# Fitting a nanobody to a strand edge on a DUF4898 protein

The exposed edge of a β-strand offers hydrogen bonds to any backbone that lines up with it, but the side chains that come along must suit the surroundings. On this DUF4898 domain-containing protein from Sulfurisphaera, those surroundings are mixed. The strand from R73 to S77 carries the aromatic rings of F75 and Y76, with the greasy L14 and L17 on one neighbouring helix and the charged R58, E61 and K65 on another. A binder has to satisfy all of these at once.

Every structure and outcome here is computed, with nothing measured in the lab.

The target sequence: MVNVESIESSITELLKLYDCKDCHIVNFILIKDIYRFFKFVFDNESTKFIVILPSSNRELEKIIKDIGKNKVRVFYSIDLKENSFIICFCNK

The starting binder, a 126-residue nanobody: EVQLVESGGGLVQPGGSLRLSCAASGRTSSIKIMAWFRQAPGQEREFVAGIFLSGGRTLYADSVRGRFTNSRDNSKNTLYLQMNSLRAEDTAVYYCAAVKISLDGLIPTDEEYDYWGQGTLVTVSS

Here is the predicted structure of the unmutated complex.
Amino acid sequence: MVNVESIESSITELLKLYDCKDCHIVNFILIKDIYRFFKFVFDNESTKFIVILPSSNRELEKIIKDIGKNKVRVFYSIDLKENSFIICFCNK
Amino acid sequence: EVQLVESGGGLVQPGGSLRLSCAASGRTSSIKIMAWFRQAPGQEREFVAGIFLSGGRTLYADSVRGRFTNSRDNSKNTLYLQMNSLRAEDTAVYYCAAVKISLDGLIPTDEEYDYWGQGTLVTVSS
């Protein structure tokens, strides 16, 4: 189980620093086509995104950055479980 | 304002060891996270290891976990990367990086770092 308290503290700081409204925990094992998922999510010219990954998922980092380009920032979490990521919708 | 200088790179045989150093100078009190990245020819720069300067917690890329150890000497503002059991795929230019903004429990990827060193070349070859 993910440490909700540690992750909530980090999310609160992200919400403040980058003016983010919503953050969601996603289990990426349940996503059949991860590339199409992020293409759909990042198809918004005015929205910025923060994605928080477990440290072991460099392939997902590459996919996310390739699709999102300057619309996304990526961070690694020490506490996040290997099969999850967090995505936040931000103004900055 | 903050300057980072790497040293310790060189030529080593597979299975060998090297210790990299990153000396930080200038207004270092503002630095919250330091990290090592590496870039092999024709490849994108990749995260290797990071450390929160408050508390000393570390994070390693899977490819180096168990072989590389991040440590620091607070009295000298120096970050070390001990690299053991080196493999040919570890050949790269290794960069030290630092960031002022700390998000508790989060280590940024390369676009978020404020300061970078010049790099030190590590070659693993027989």
């Amino acid at each position: 189980m993910v440490n909700v308290e540690s992750i909530e503290s980090s999310i609160t700081e992200l919400l403040k620093l980058y003016d983010c409204k919503d953050c969601h925990i996603v289990n990426f094992i349940l996503i059949k086509d991860i590339y199409r998922f992020f293409k759909f999510v990042f198809d918004n010219e005015s929205t910025k995104f923060i994605v928080i990954l477990p440290s072991s998922n460099r392939e997902l980092e590459k996919i996310i950055k390739d699709i999102g380009k300057n619309k996304v920032r990526v961070f690694y979490s020490i506490d996040l479980k290997e099969n999850s990521f967090i995505i936040c919708f931000c103004n900055k | 304002e903050v300057q980072l200088v790497e040293s310790g790179g060189g030529l080593v045989q597979p299975g060998g060891s090297l210790r990299l150093s990153c000396a930080a100078s200038g207004r270092t009190s503002s630095i919250k996270i330091m990290a090592w990245f590496r870039q092999a020819p024709g490849q994108e720069r990749e995260f290797v290891a990071g450390i929160f300067l408050s508390g000393g917690r570390t994070l390693y890329a899977d490819s180096v976990r168990g072989r590389f150890t991040n440590s620091r000497d607070n009295s000298k503002n120096t970050l070390y990367l001990q690299m053991n059991s080196l493999r040919a795929e570890d050949t790269a230019v290794y960069y030290c990086a630092a960031v002022k903004i700390s998000l508790d429990g989060l280590i940024p990827t390369d676009e978020e770092y404020d300061y970078w060193g010049q790099g030190t070349l590590v070659t693993v070859s027989s």

Numbering runs sequentially along each chain rather than following an antibody scheme. At the start, the binder's CDR3 loop lies along the target strand, with I107 and T109 bonding backbone to backbone with the target's Y76 and V74. The binder's CDR2 covers the target's I78, and its framework reaches the target's S55, S56 and R58. Each candidate makes one change to the working design, the best version so far, and is compared with it.

## D104M

Is D104M, in CDR3, likely to hurt the interaction? Yes, binding is predicted to weaken, so aspartate stays.

The binder's D104 hydrogen-bonds through its backbone to the target's S10. Methionine keeps that bond and adds a backbone bond to E13, so the contacts do not explain the decline. A greasy side chain may simply be a poor match for this polar stretch of helix.

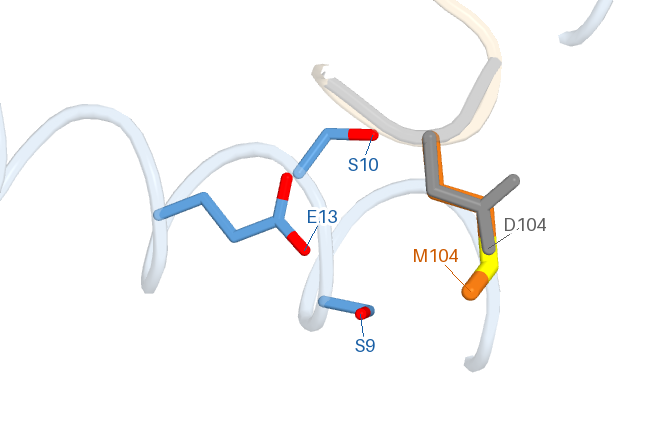
D104M beside the target's S9, S10 and E13, with the old side chain in gray, the new one in orange and target residues in blue. Each close-up shows one of several predicted models, with close polar atoms joined by dashes; some don't hold up in repeat predictions, and the text doesn't count them.

## T109I

Is T109I a favourable change in CDR3? No, it is predicted to be unfavourable, and it is dropped.

The binder's threonine rests against the target's E61, V74 and Y76, and its hydroxyl bonds to K65 and the V74 backbone. Isoleucine preserves the backbone pairing with V74 but can only lean on K65. Losing the hydroxyl's bonds plausibly contributes, and the binder's E112 also stops nestling against the target's R73.

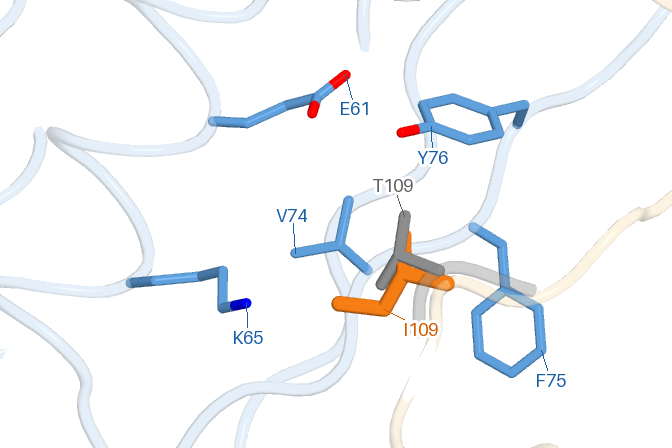
T109I with the target's E61, K65, V74, F75 and Y76.

## P108L

Does P108L cost us anything in binding? Yes, the predicted loss is large, and proline stays.

The binder's P108 sits against the target's F75, between the CDR3 residues that pair with the strand. With leucine, the complex cannot be modelled reliably. Leucine is hydrophobic too, which suggests that proline supplies something more, perhaps a backbone held in the right shape.

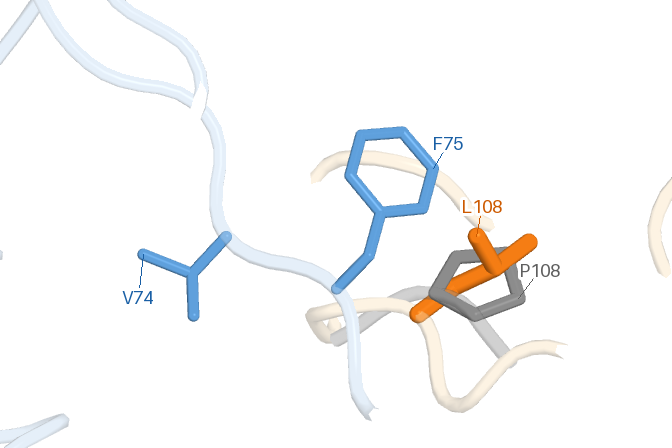
P108L laid onto the working design's pose, near the target's V74 and F75.

## P108D

Suppose we swap in P108D instead. Is that an upgrade? No, it is a steep predicted downgrade and is discarded.

No dependable binding arrangement emerges, so there are no new contacts to inspect. Aspartate removes proline's backbone restraint and would put a charge beside the target's F75 ring, and either could be costly.

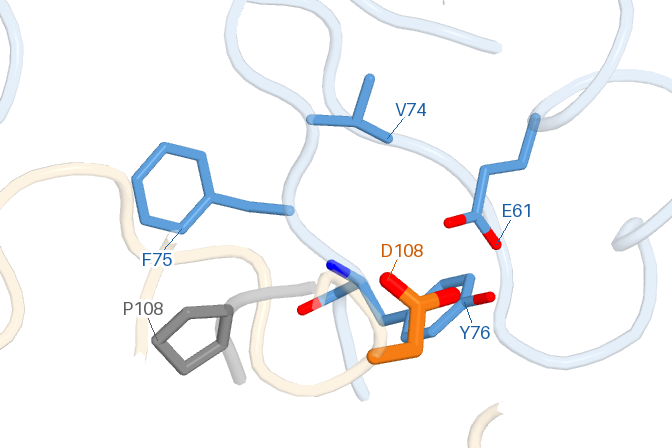
P108D superimposed on the working design's pose, with the target's E61, V74, F75 and Y76.

## T109S

Does T109S strengthen binding? Yes, according to the prediction, and this candidate becomes the working design.

Serine is threonine without the methyl group. It retains the hydrogen bonds to the target's K65 and V74 while giving up contact with E61. Elsewhere, the binder's I107 settles against the target's Y76 and its D62 pairs with the S56 backbone, although its D110 loses a salt bridge to K65. The slimmer side chain may let the loop seat more comfortably.

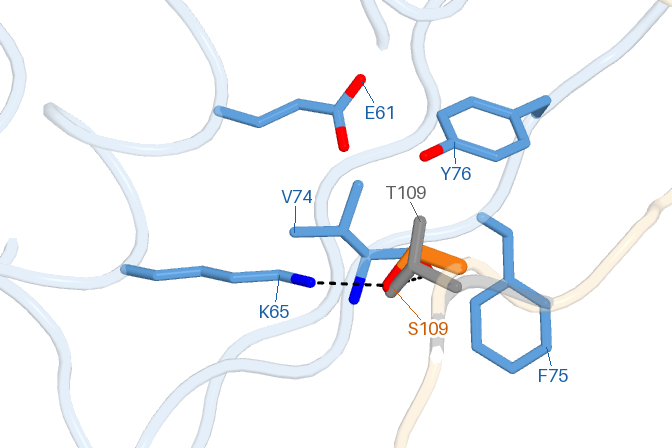
T109S among the target's E61, K65, V74, F75 and Y76.

## I101R

How does I101R alter the way the binder recognises the target? Modelled recognition improves, so arginine joins S109 in the working design.

By this stage the binder's I101 has no consistent partner, and arginine only grazes the target's L17. More happens further along CDR3, where D104 trades its bond to the target's S10 for contact with I11 and bonds to the backbone of T12 and E13. The gain may come from that shift, since arginine itself does so little.

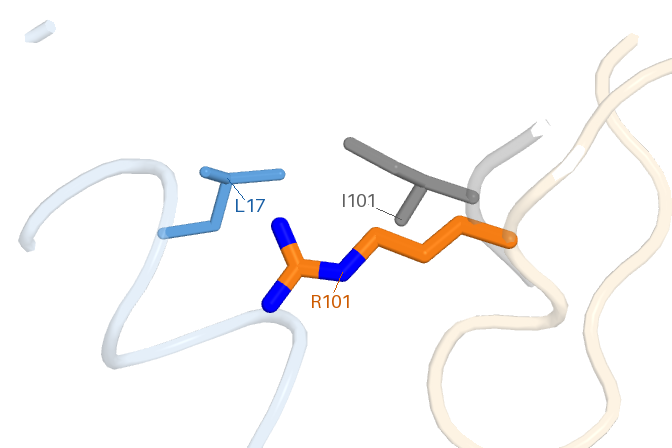
I101R near the target's L17.

## S109F

Is S109F likely to harm binding? Yes, the prediction is far worse, and serine remains.

Phenylalanine spreads across the target's E61, K65, V74 and Y76 and keeps the backbone pairing, but it lacks serine's side-chain bond to V74. The binder's D104 also slips from the target's I11 and T12 back to S10. A large ring in this partly charged spot seems to disturb the loop despite touching more surface.

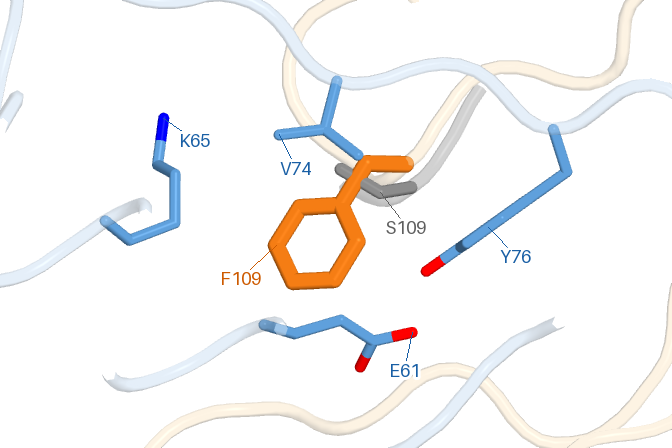
S109F with the target's E61, K65, V74 and Y76.

## E112M

Is E112M, late in CDR3, favourable for binding? It is predicted to be neutral, so the working design keeps glutamate.

Here the binder's E112 forms a salt bridge with the target's R73, hydrogen-bonds to Y18 and touches F75. Methionine retains only the F75 contact. The polar links appear dispensable, perhaps because water competes well for them.

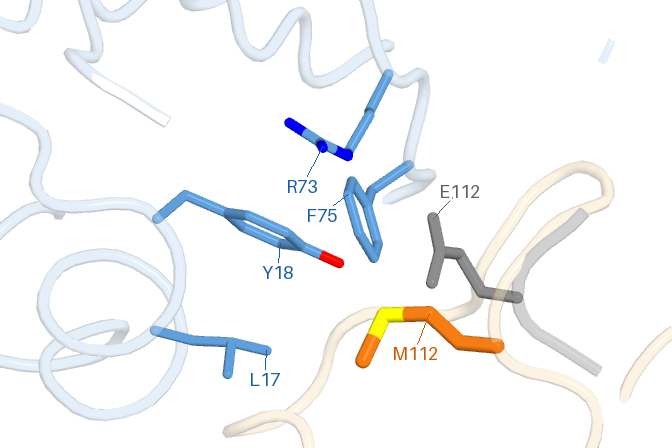
E112M beside the target's L17, Y18, R73 and F75.

## L103M

Does L103M cost any binding? No, predicted binding holds, though with no gain the change is not adopted.

Leucine at this CDR3 position lies against the target's E13 and L17, whereas methionine reaches F75 instead. The binder's E46 also loses its snug contact with the target's R58. One hydrophobic resting place seems about as useful as the other.

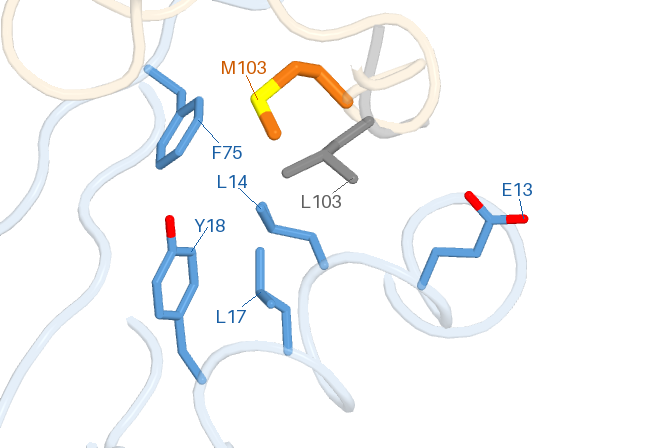
L103M with the target's E13, L14, L17, Y18 and F75.

## P108E

Would P108E be an upgrade? No, the prediction makes it a severe downgrade, and proline stays.

Once more the contact with the target's F75 gives way to a complex that cannot be placed with confidence. Leucine, aspartate and glutamate differ in length and polarity yet share this result, which points to proline's ring as the likely requirement.

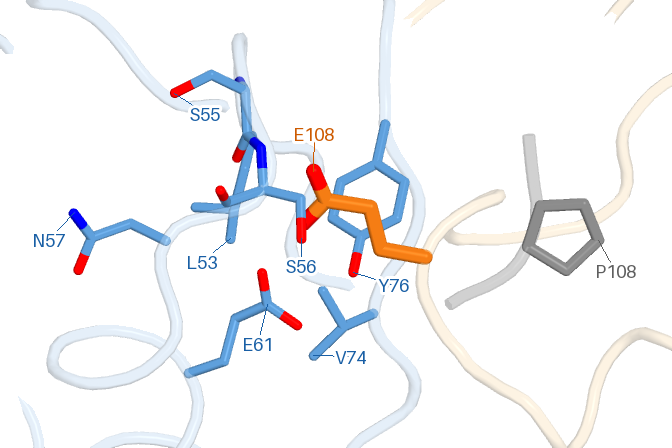
P108E laid onto the working design's pose, with target residues including S56, E61, V74 and Y76.

## L103R

Does L103R make the binder hold more tightly? No, computed binding gets weaker, so leucine is kept.

Arginine replaces leucine's contact with the target's E13 and L17 with glancing touches on S10, E13, L17, Y18 and F75. Next door, the binder's D104 loses its hold on the target's I11, T12 and E13. Since methionine is tolerated, this position probably prefers an uncharged, greasy chain, even with an acidic residue nearby.

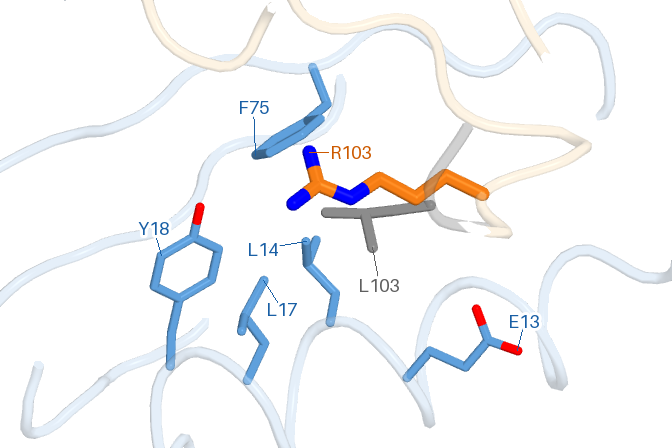
L103R among the target's E13, L14, L17, Y18 and F75.

## L59F

What does L59F, in CDR2, do to recognition? Predicted recognition worsens sharply, and the change is set aside.

The binder's L59 fits against the target's Y76 and I78, but phenylalanine finds no lasting contact. The binder's framework residues Q43 and E46 also let go of the target's R58. The ring may be too bulky for the space, shifting the body of the nanobody.

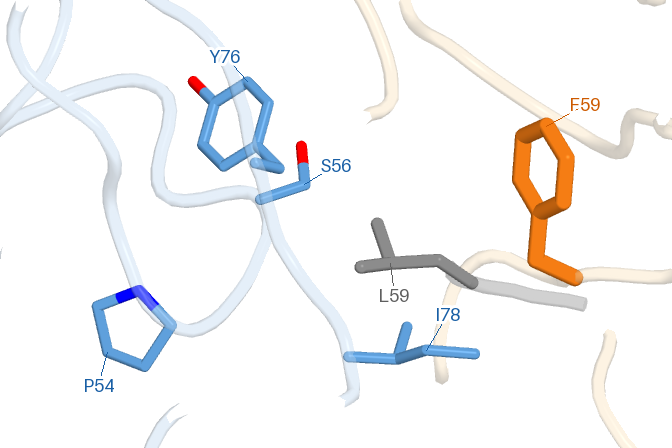
L59F near the target's P54, S56, Y76 and I78.

## I107G

Is I107G, in CDR3, likely to hurt? Yes, badly in the prediction, so isoleucine remains.

The binder's I107 grips the target's Y76 with both a backbone hydrogen bond and its side chain. With glycine, modelling yields no trustworthy complex. Glycine could still form the backbone bond, so the likelier problems are the missing side chain and a floppier loop, as isoleucine favours an extended, strand-like shape.

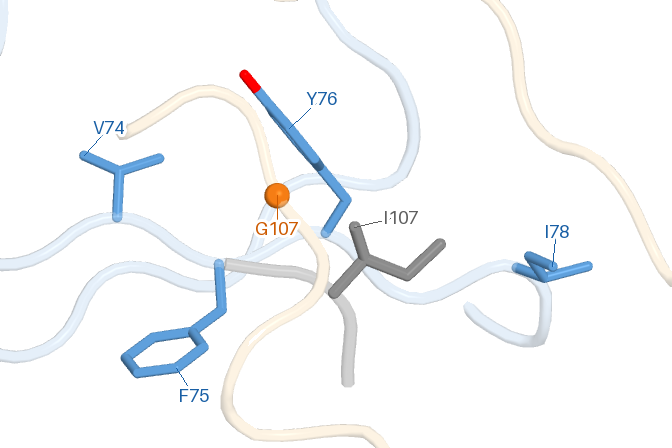
I107G superimposed on the working design's pose, with the target's V74, F75, Y76 and I78.

## L106Q

Is L106Q a favourable change? No, the computed effect is unfavourable, and leucine stays.

This CDR3 leucine tucks among the target's L14, I52, F75 and S77. Glutamine occupies much the same hollow, exchanging S77 for I11, but its amide finds no hydrogen-bond partner on the target. Burying an unsatisfied polar group probably carries a penalty. The binder's L103 also comes away from the target's L17.

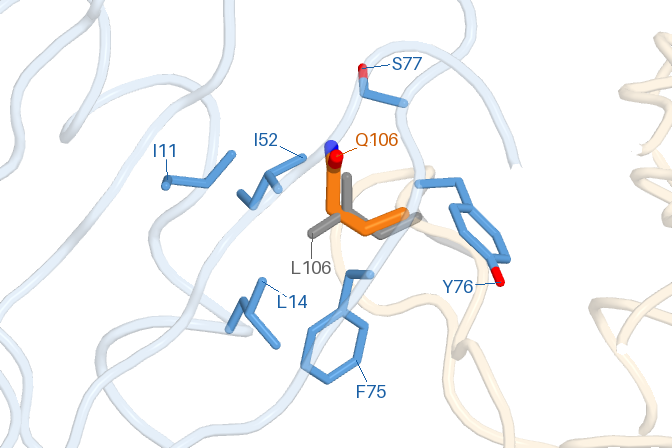
L106Q with the target's I11, L14, I52, F75, Y76 and S77.

## S109N

Does S109N cost us anything? No, binding is expected to stay level, and the working design keeps serine.

Asparagine maintains the backbone pairing with the target's V74. It lacks serine's side-chain bond to that residue but hydrogen-bonds to E61, K65 and Y76, apparently an even trade. A compact polar group seems to suit this spot.

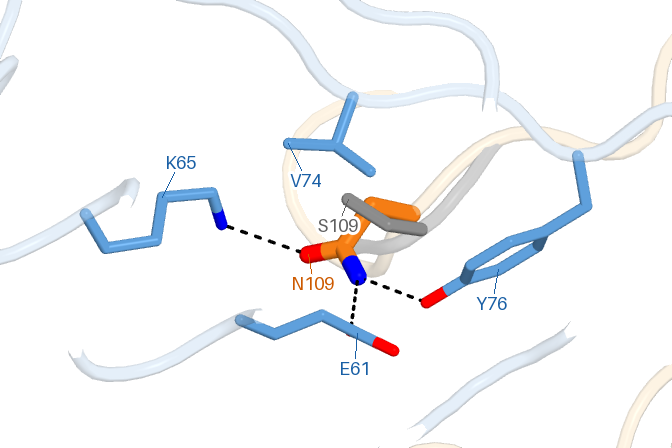
S109N beside the target's E61, K65, V74 and Y76.

## S109T

Suppose we restore threonine with S109T, now that R101 is present. Is that an upgrade? No, it is a predicted downgrade, so serine stays.

Threonine keeps the bonds to the target's V74, bonds to K65 and presses on E61 again, while the binder's D62 loses its links to the target's S56 and N57. This mirrors the earlier comparison. Threonine and isoleucine both branch next to the backbone, a shape that may fit poorly here.

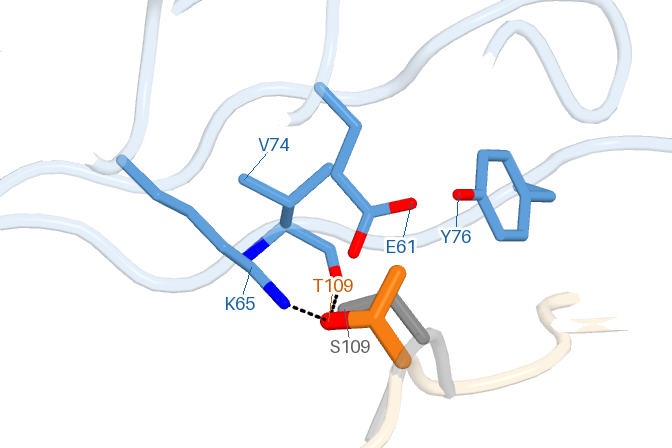
S109T with the target's E61, K65, V74 and Y76.

## F52L

Does F52L, in CDR2, strengthen binding? Yes, the predicted interaction is stronger, and leucine enters the working design.

Both side chains lie against the target's I78, so the local contacts do not explain the gain. Further away, the binder's R101 settles onto the target's L17 as its L103 leaves, and its E111 forms a salt bridge with the target's R73. The smaller side chain may allow a modest repositioning.

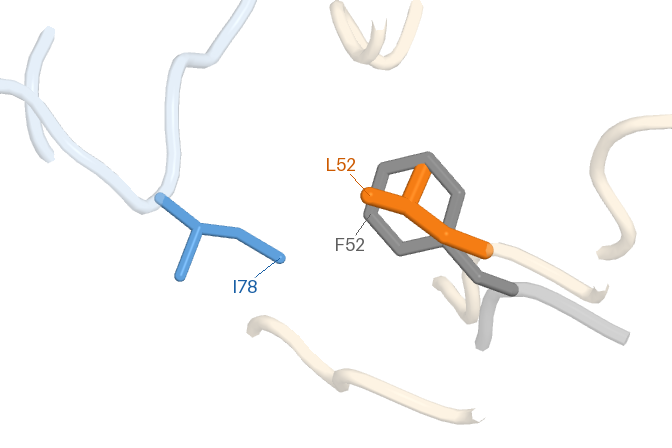
F52L next to the target's I78.

## D104K

How does D104K affect recognition? It is essentially unchanged in the prediction, and aspartate is retained.

The binder's D104 now touches the target's S10, I11 and E13 and bonds to the backbone of E13 and L14, at the price of sitting near E13's like charge. Lysine removes that repulsion and still touches E13, but swaps those bonds for a backbone bond to S10. The effects may cancel.

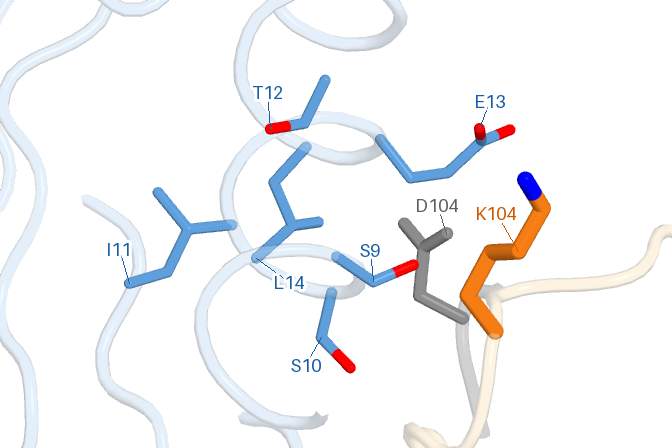
D104K alongside the target's S9 to L14.

## L106I

Is L106I likely to hurt the interaction? No, predicted binding stays about the same, and leucine is kept.

Isoleucine still meets the target's L14, F75 and S77, trading I52 for I11, while the binder's I107 gains contact with the target's I78. Taken with the glutamine result, this suggests the hollow cares more about hydrophobicity than exact branching.

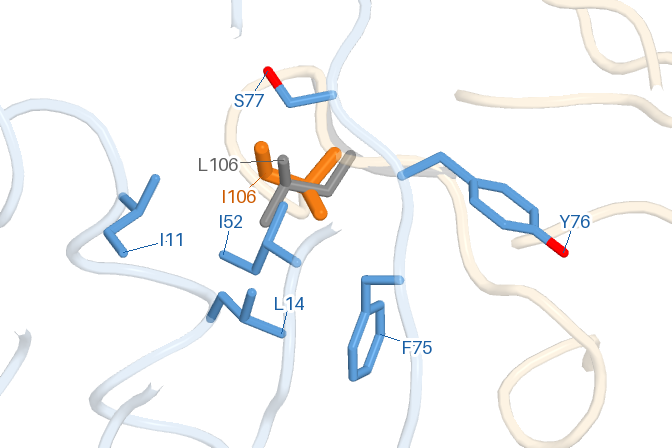
L106I among the target's I11, L14, I52, F75, Y76 and S77.

## The resulting design

The best design overall carries T109S, I101R and F52L. It is predicted to bind far better than the starting nanobody, and its interface is modelled with confidence.

Its sequence: EVQLVESGGGLVQPGGSLRLSCAASGRTSSIKIMAWFRQAPGQEREFVAGILLSGGRTLYADSVRGRFTNSRDNSKNTLYLQMNSLRAEDTAVYYCAAVKRSLDGLIPSDEEYDYWGQGTLVTVSS

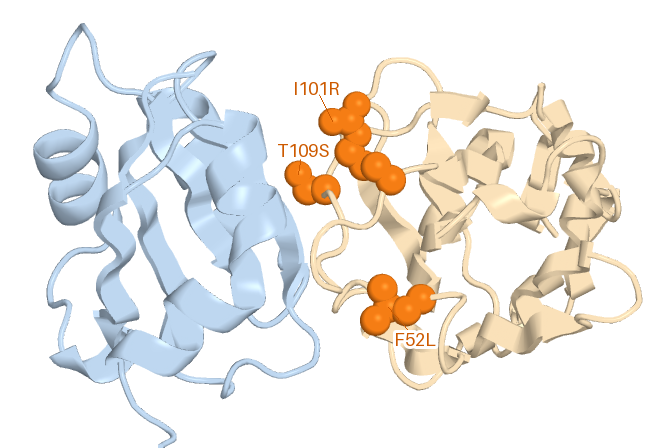
The whole final complex, with the target in pale blue, the binder in pale orange and the side chains that differ from the start as orange spheres.

## What this target wants from a binder

The predictions favour a CDR3 that pairs with the target's backbone at V74 and Y76, with binder positions 106 to 109 carrying the interface. Position 106 suits leucine or isoleucine, which fill the hollow by the target's L14 and F75. Isoleucine at 107 and proline at 108 are best left alone, as every replacement tried brings a large predicted loss. Position 109 prefers a small polar side chain with no branch next to the backbone, namely serine or asparagine.

In CDR2, the predictions favour leucine over phenylalanine at both 52 and 59, beside the target's I78. The remaining CDR3 positions tested are more forgiving. Arginine does better than isoleucine at 101, leucine and methionine both serve at 103, either charge is accepted at 104, and the salt bridge from 112 appears optional.

The choices to avoid, on these predictions, are bulk at 59 or 109, glycine at 107, a polar group in the hollow at 106, arginine at 103 and methionine at 104.